A methionine on a helix of the target, a bacterial STAS domain-containing protein, lies in a patch of leucines and small polar residues, with acidic side chains toward one edge of the site and a lysine at another. The starting design, a 94-residue minibinder, lays two helices across this surface. All structures and binding effects described here are computational predictions that await testing in the laboratory.

Target sequence: MSDFNVEIIQTGKVTVVRTQGYLDDIGGKVFREKCLEIIGKGQFYFVFNLEKTPVINSTGLSTLLDIMVQIIDYNEGEVAITGLSKLTQTALQMTGVMTLCEAYPTEDEAVAAIAEAAG

Starting binder: RRRRRSRRRRRRRRRRRRRNRLLWFRRQYRNFKDNADEVFNKVMKEDDDEEEKEELKELYEDLKENGSDPLEKIFRRYIRHYREKRKKRRRRRD

Modelled complex:
């Protein structure tokens, strides 16, 4: 019913996380669990594709920010975001989270940028 | 030997990022409610999608709550975290 899901696609050093559903209290827990699992496997170069995530609330933003800090600061990785709708882009703008990472119009562009950062 | 140099450079960049991250979190904590006001008012004036407006209104109300919002809490938590890291570095220099 309220199914939040992730699809994980590994392309070289880049891990694409495609979310589906609302990034809220419930979705945020799933998102965190999956990202920490990937981090635990030694993958530190992420693309978050939110194309199928129409809504993000304050809890979801908090979770996203926390994961981004763990990737970037604690594991020396990088994060790119793609698939922002008008609503989700607005949510990230309202909170300043957009200044922490780069957003790209397409997944292919985000992957290319992160692949370059990974070397 | 090359691996040791690369690891040390990575550690220095990480520490510099954490120092800059404290400033980033302080800036976000100081400004996010005003940023939310500005963006919210623009969307309410310009957007005609009622479902989007309602979803954004819910987020906006959460962000305007003092002290209880998850995002405000994580800003405060990270400010405290990076401030304590800075204090430990300063004590070691003394």

## Trial 1

Arg14Met and Arg18Met replace first-helix residues without steady target contacts, and Leu63Phe enlarges a second-helix residue resting on target Met94 and Thr95. The variant is inferior by the score and is set aside. Phe63 additionally reaches target Asn57, Ser58, Leu61 and Ala91, and Met14 meets target Glu76. However, binder Trp24 and Phe25 both leave target Leu65, which may offset those gains.

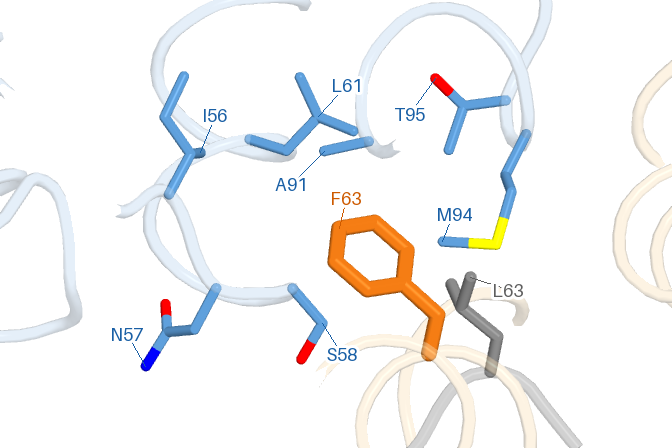
Leu63Phe near target Leu61, Ala91, Met94 and Thr95, with the old side chain gray, the new one orange and target residues blue. These views use one predicted model apiece and draw its polar contacts as dashes; the description keeps to bonds found in a majority of the models.

## Trial 2

Glu52Asp and Glu55Asp shorten two second-helix acids, the first grazing target Lys86 and Leu87, the second lying against Leu87. Predicted binding is essentially unchanged, and the starting design remains the current lead. Asp52 still brushes Lys86 and Asp55 still meets Leu87, so side-chain length seems to matter little at this edge.

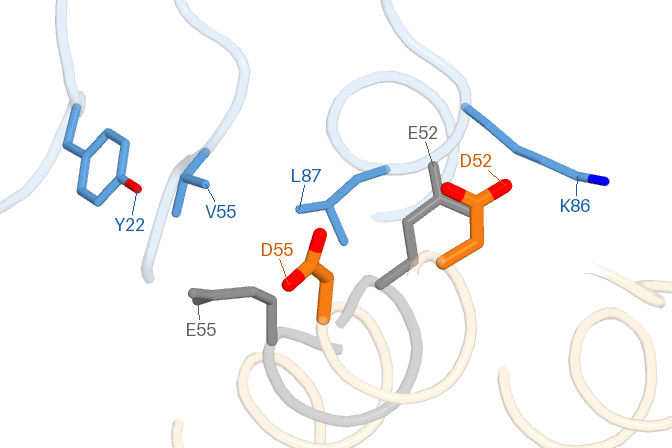
Glu52Asp and Glu55Asp beside target Lys86 and Leu87.

## Trial 3

Gln28Ala trims a first-helix residue that skims target Thr95, Gly96 and Thr99. In the second helix, Tyr78Val removes a ring that touches target Val69 and hydrogen-bonds to Asp66, while His81Asp replaces a partner of target Tyr74. Together they are predicted to diminish binding. Asp81 retains a hydrogen bond to Tyr74, but Ala28 loses contact and Val78 keeps only Val69. Valine lacks tyrosine's reach and hydroxyl, a plausible part of the cost.

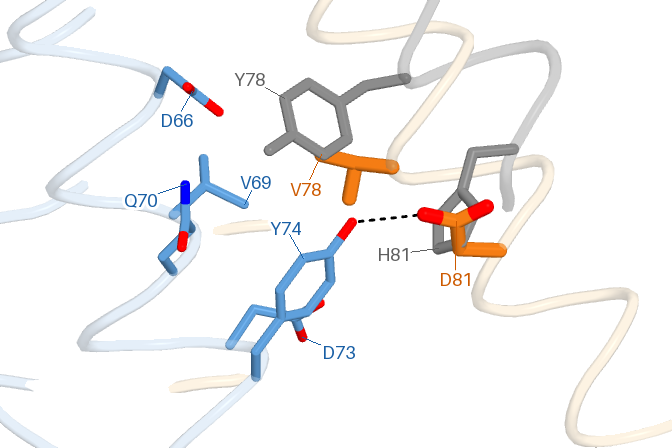
Tyr78Val and His81Asp near target Asp66, Val69 and Tyr74.

## Trial 4

Trp24Leu and Asn35Gln alter the first helix. Trp24 lies against target Leu65 and Leu100 and hydrogen-bonds to Thr99, whereas Asn35 only grazes target Gln93 and Met94. The variant is far inferior by the score. It cannot be placed reliably on the target, so its contacts are unknown. Losing the indole, which offers both a broad nonpolar face and a hydrogen-bond donor, is the likelier cause.

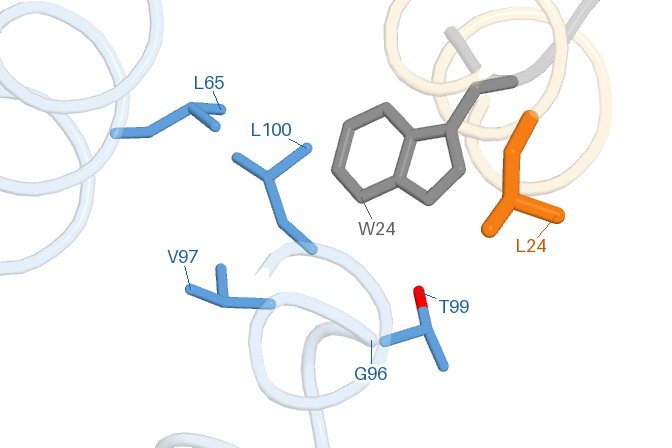
Trp24Leu near target Leu65, Thr99 and Leu100, with the variant laid onto the earlier design's pose.

## Trial 5

Phe25Ile changes a first-helix ring covering target Leu65 and Val69, and His81Met changes the second-helix hydrogen-bond partner of target Tyr74. Predicted binding is much weaker. Met81 touches Tyr74 without the bond, Ile25 has no lasting contact, and binder Pro70 and Leu71 also lose contacts. Isoleucine may be too short to reach this nonpolar patch, although either substitution could be responsible.

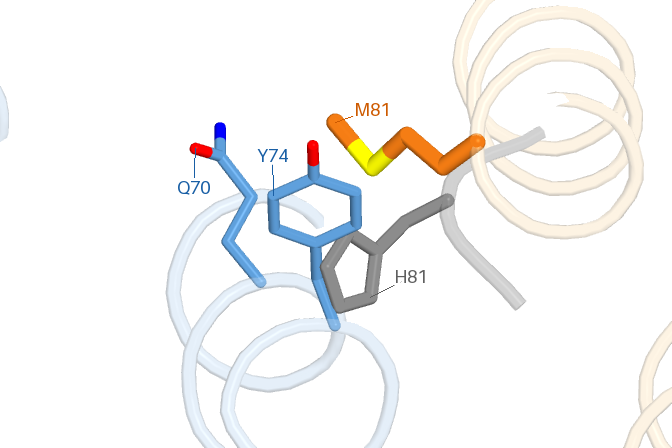
His81Met beside target Gln70 and Tyr74, with the old binder laid onto the new pose.

## Trial 6

Leu63Phe, at the position facing target Met94 and Thr95, is paired with Gly67Met, one turn along the second helix, where glycine makes no steady contact. The pair is predicted to boost binding and becomes the current lead. The pose shifts, with Phe63 spanning target Asn57, Ser58, Leu61, Ala91, Met94 and Thr95, and Met67 reaching Ser58, Ser62 and Thr95. Phe63 makes the same contacts in trial 1, so the benefit may depend on methionine filling the space beside it.

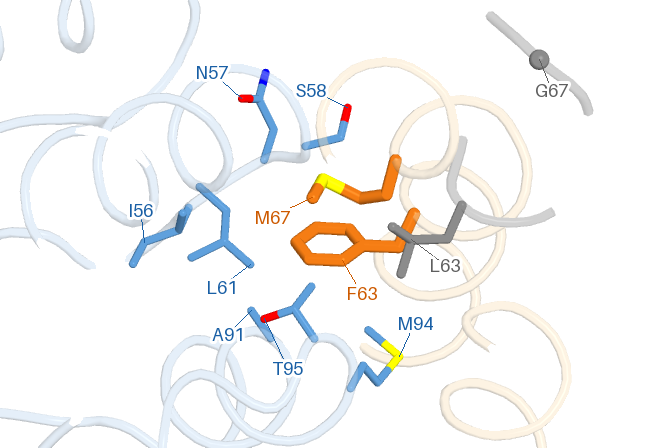
Leu63Phe and Gly67Met among target Ser58, Leu61, Met94 and Thr95.

## Trial 7

Asp47Thr alters a loop residue now only glancing off target Lys86. Leu56Arg replaces a second-helix leucine set against target Lys86, Leu87 and Thr90. By the score, the result is greatly inferior. No dependable binding arrangement emerges. Arginine would put positive charge on a nonpolar contact beside a lysine, just as a nearby acid is removed, which probably disfavors association.

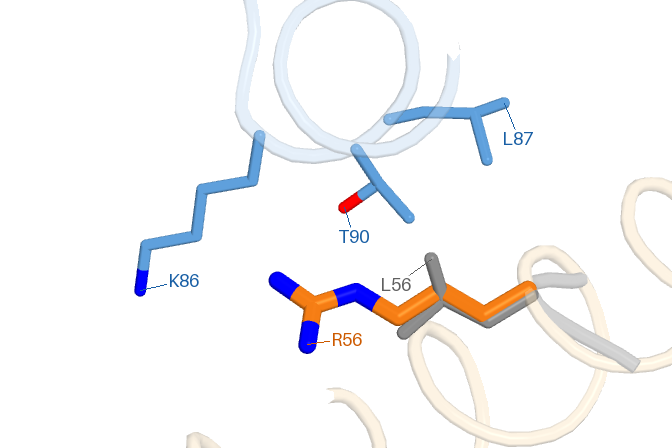
Leu56Arg near target Lys86, Leu87 and Thr90.

## Trial 8

Phe25Leu, Ala36Ile and Val43His all fall in the first helix. Phe25 touches target Val69, Ala36 touches Met94, and Val43 skims Lys86, Thr90 and Gln93. Predicted binding weakens. His43 gains hydrogen bonds to Thr90 and Gln93, and Ile36 stays on Met94, but Leu25 loses contact, as isoleucine does in trial 5. This suggests that position 25 needs the reach of a ring.

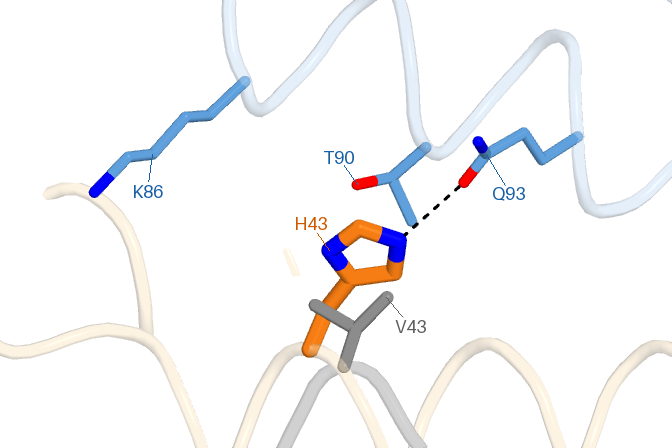
Val43His beside target Lys86, Thr90 and Gln93.

## Trial 9

Arg18Asn in the first helix and Arg77Met in the second replace arginines that now form salt bridges with target Glu76 and Asp66, respectively. Ala36Leu enlarges a contact with target Met94. The set is predicted to diminish binding. Both bridges disappear, and Leu36 finds no additional partner. Lost charge pairing at Asp66 or crowding at Met94 could contribute.

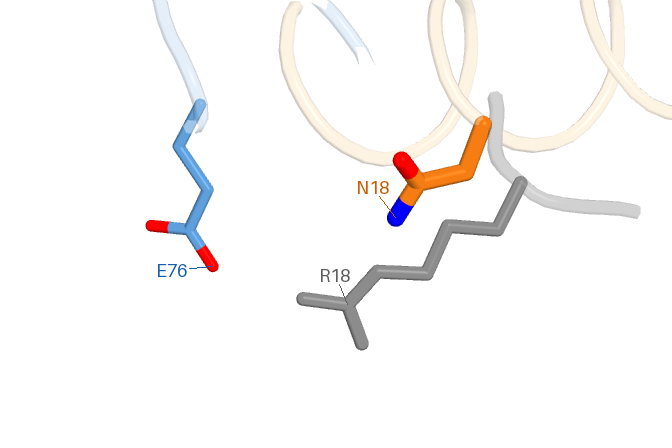
Arg18Asn beside target Glu76.

## Trial 10

Arg18Ala removes the partner of target Glu76. In the second helix, Met67Leu alters the contact with target Ser58, Ser62 and Thr95, and Ile74Leu the contact with target Leu65 and Asp66. This variant is inferior by the score. Leu74 adds Ser62, and binder Arg14 takes over the Glu76 bridge, but Leu67 makes no steady contact. Methionine's longer, unbranched chain apparently reaches a surface that leucine cannot.

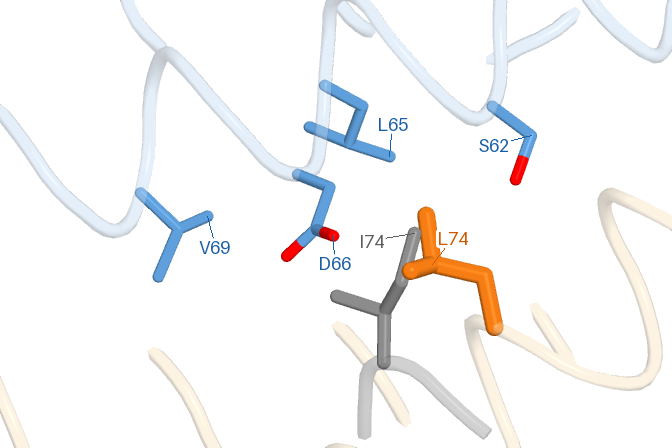
Ile74Leu among target Ser62, Leu65, Asp66 and Val69.

## Trial 11

Arg14Met and Arg18Met return, with Pro70Glu in the second helix. Arg14 has no steady partner, Arg18 pairs with target Glu76, and Pro70 rests on target Ser62. Predicted binding is stronger, and this variant becomes the current lead. Glu70 hydrogen-bonds to Ser62 and touches target Thr59. Neither methionine makes steady contact, so the Arg18 bridge is dispensable here. The new bond, and perhaps a more regular helix without proline, may explain the gain.

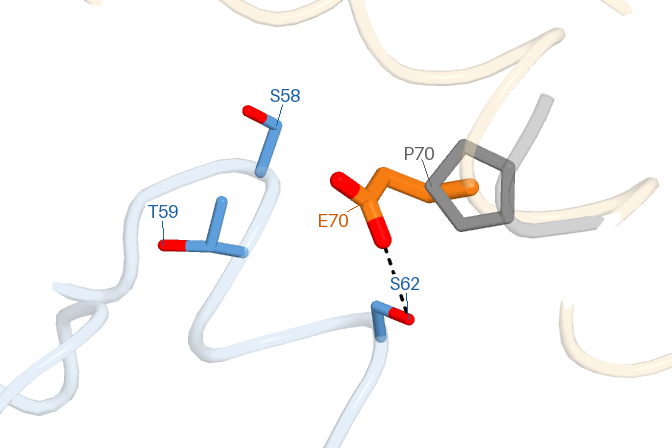
Pro70Glu near target Ser58, Thr59 and Ser62.

## Trial 12

Ile74Leu, Arg76Lys and Arg77Lys are conservative second-helix substitutions. Ile74 touches target Ser62, Leu65 and Asp66, Arg76 has no steady partner, and Arg77 bridges to Asp66 while lying near the like-charged target Arg32. The variant is superior by the score and is carried forward. Leu74 keeps the same partners, and Lys77 retains both the bridge and the proximity to Arg32. Binder Tyr78 gains a hydrogen bond to the Asp66 backbone, but these small differences do not clearly explain the improvement.

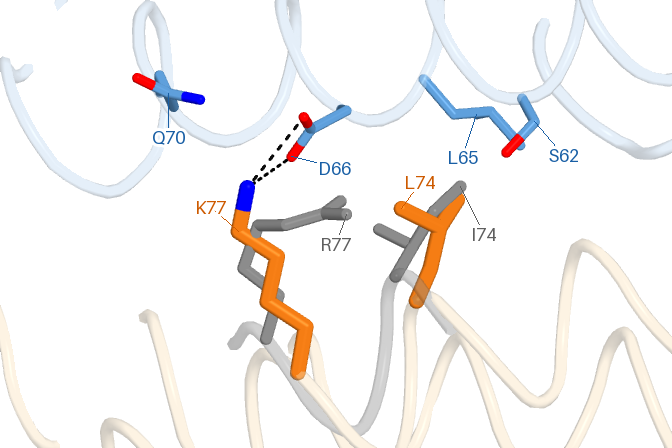
Ile74Leu and Arg77Lys near target Ser62, Leu65 and Asp66.

## Trial 13

Glu55Arg, Glu70Phe and Leu71Met change second-helix residues that respectively touch target Leu87, hydrogen-bond to Ser62 and graze Leu65. The combination is predicted to diminish binding. Arg55 stays on Leu87, Met71 packs against Leu65 and target Thr95, and Phe70 covers target Ser58, Thr59 and Ser62 without a hydrogen bond. A nonpolar ring probably suits these hydroxyl groups less well than a carboxylate does.

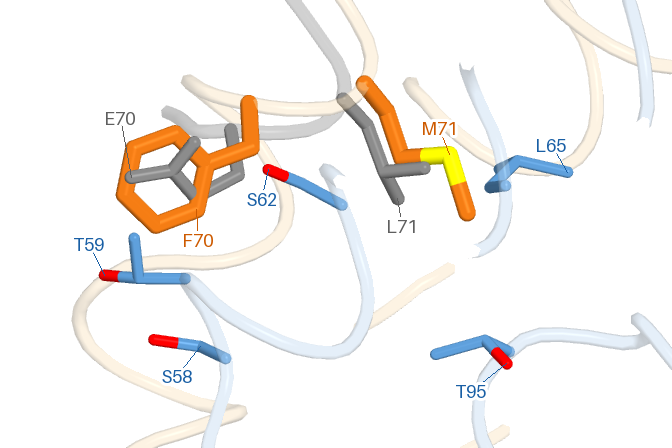
Glu70Phe and Leu71Met near target Ser58, Thr59, Ser62, Leu65 and Thr95.

## Trial 14

Phe40His changes a first-helix residue that now lacks steady contact. In the second helix, Glu52Leu replaces an acid against target Lys86, and His81Asp a hydrogen-bond partner of target Tyr74. Predicted binding is weaker than for the current lead. His40 brushes target Met94, Leu52 adds Leu87, and Asp81 keeps the bond. Binder Val43 and Leu56 both leave Lys86, so removing the neighboring acid may loosen this edge.

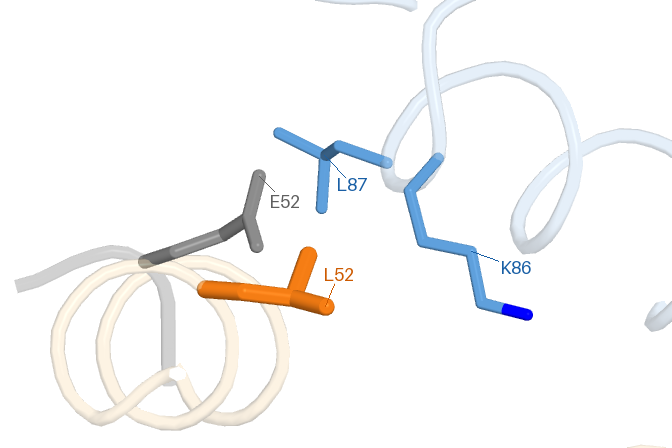
Glu52Leu beside target Lys86 and Leu87.

## Trial 15

Val39Met lengthens a first-helix residue against target Gln93 and Met94, and Asp47Glu a loop residue grazing target Lys86. Asp62Trp replaces a second-helix acid hydrogen-bonded to the side chain and backbone of target Ser58. A sharp fall in binding is predicted. The model finds no trustworthy placement for this variant. Added bulk at two close contacts, with the likely loss of the Ser58 bonds, could account for this.

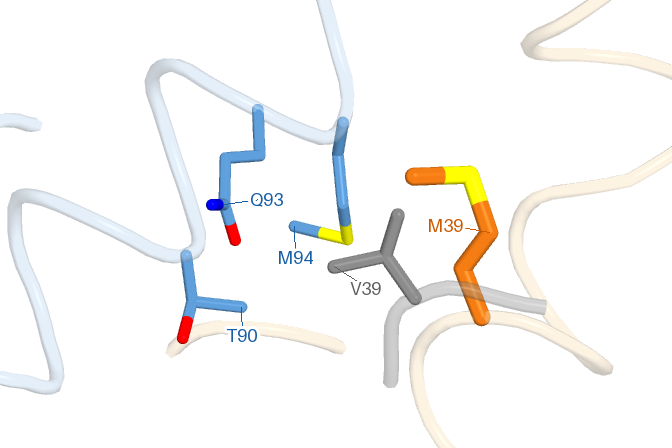
Val39Met near target Thr90, Gln93 and Met94.

## Trial 16

Arg17Glu reverses the charge of a first-helix residue that bridges to target Glu76 and hydrogen-bonds to the Asp73 backbone. Val39Ala shrinks the contact with target Gln93 and Met94. The score ranks this variant as inferior. Glu17 loses contact, as expected of an acid facing acids. Ala39 only skims the surface, and binder Asn35 loses its bonds to the Gln93 and Met94 backbone, so both substitutions plausibly contribute.

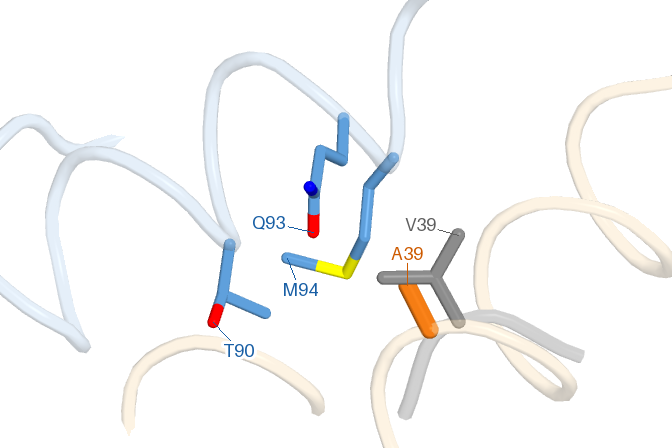
Val39Ala near target Thr90, Gln93 and Met94.

## Trial 17

Arg17Tyr replaces the same partner of target Asp73 and Glu76, while Asp62Gln and Glu70His alter the hydrogen-bond partners of target Ser58 and Ser62. These substitutions are predicted to diminish binding. Gln62 preserves its bonds, and His70 bonds to Ser58 and target Thr59 instead of Ser62. Tyr17 touches only target Ile72, again suggesting that position 17 benefits from positive charge.

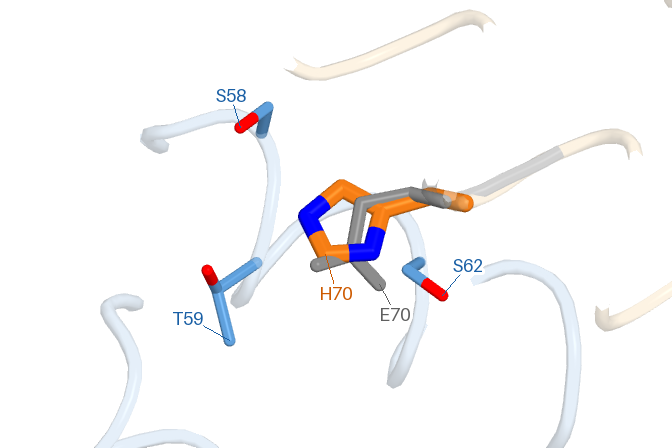
Glu70His near target Ser58, Thr59 and Ser62.

## The resulting design

The trial 12 variant is the best overall. It carries Arg14Met, Arg18Met, Leu63Phe, Gly67Met, Pro70Glu, Ile74Leu, Arg76Lys and Arg77Lys. Its predicted binding is much stronger than that of the starting design, and its interface is modelled with confidence.

Final binder: RRRRRSRRRRRRRMRRRMRNRLLWFRRQYRNFKDNADEVFNKVMKEDDDEEEKEELKELYEDFKENMSDELEKLFKKYIRHYREKRKKRRRRRD

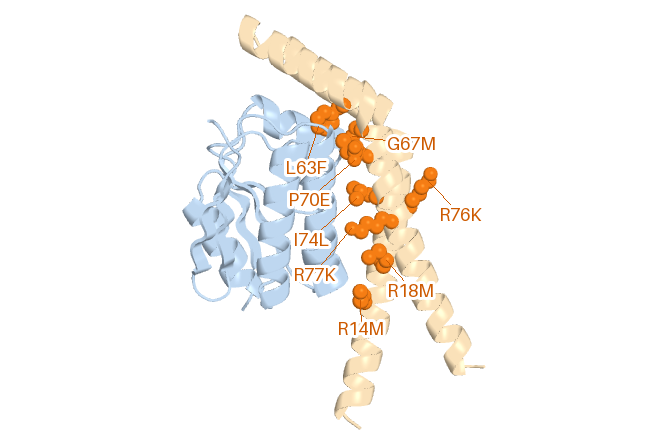
The final complex, with the target pale blue, the binder pale orange and side chains that differ from the start as orange spheres.

The predictions favor large nonpolar side chains at the center, although every trial changes several positions and individual roles remain inferences. Binder Phe63 and Met67 cover the patch around target Leu61 and Thr95, while Leu59, Ala36 and Val39 surround target Met94. Binder Trp24 and Phe25 supply rings for target Leu65, Leu100 and Val69, and Leu56 lies against target Leu87 and Thr90.

Around this core, the predictions favor matched polar groups: Asp62 and Glu70 for target Ser58 and Ser62, Tyr78 and Lys77 for target Asp66, and Arg17 and Arg21 for target Glu76 and Asp73. They argue against replacing the rings at 24, 25 or 78 with aliphatic residues, shortening Met67, removing the positive charge at 17 or 77, introducing one at 56, or placing bulky nonpolar rings at 62 or 70.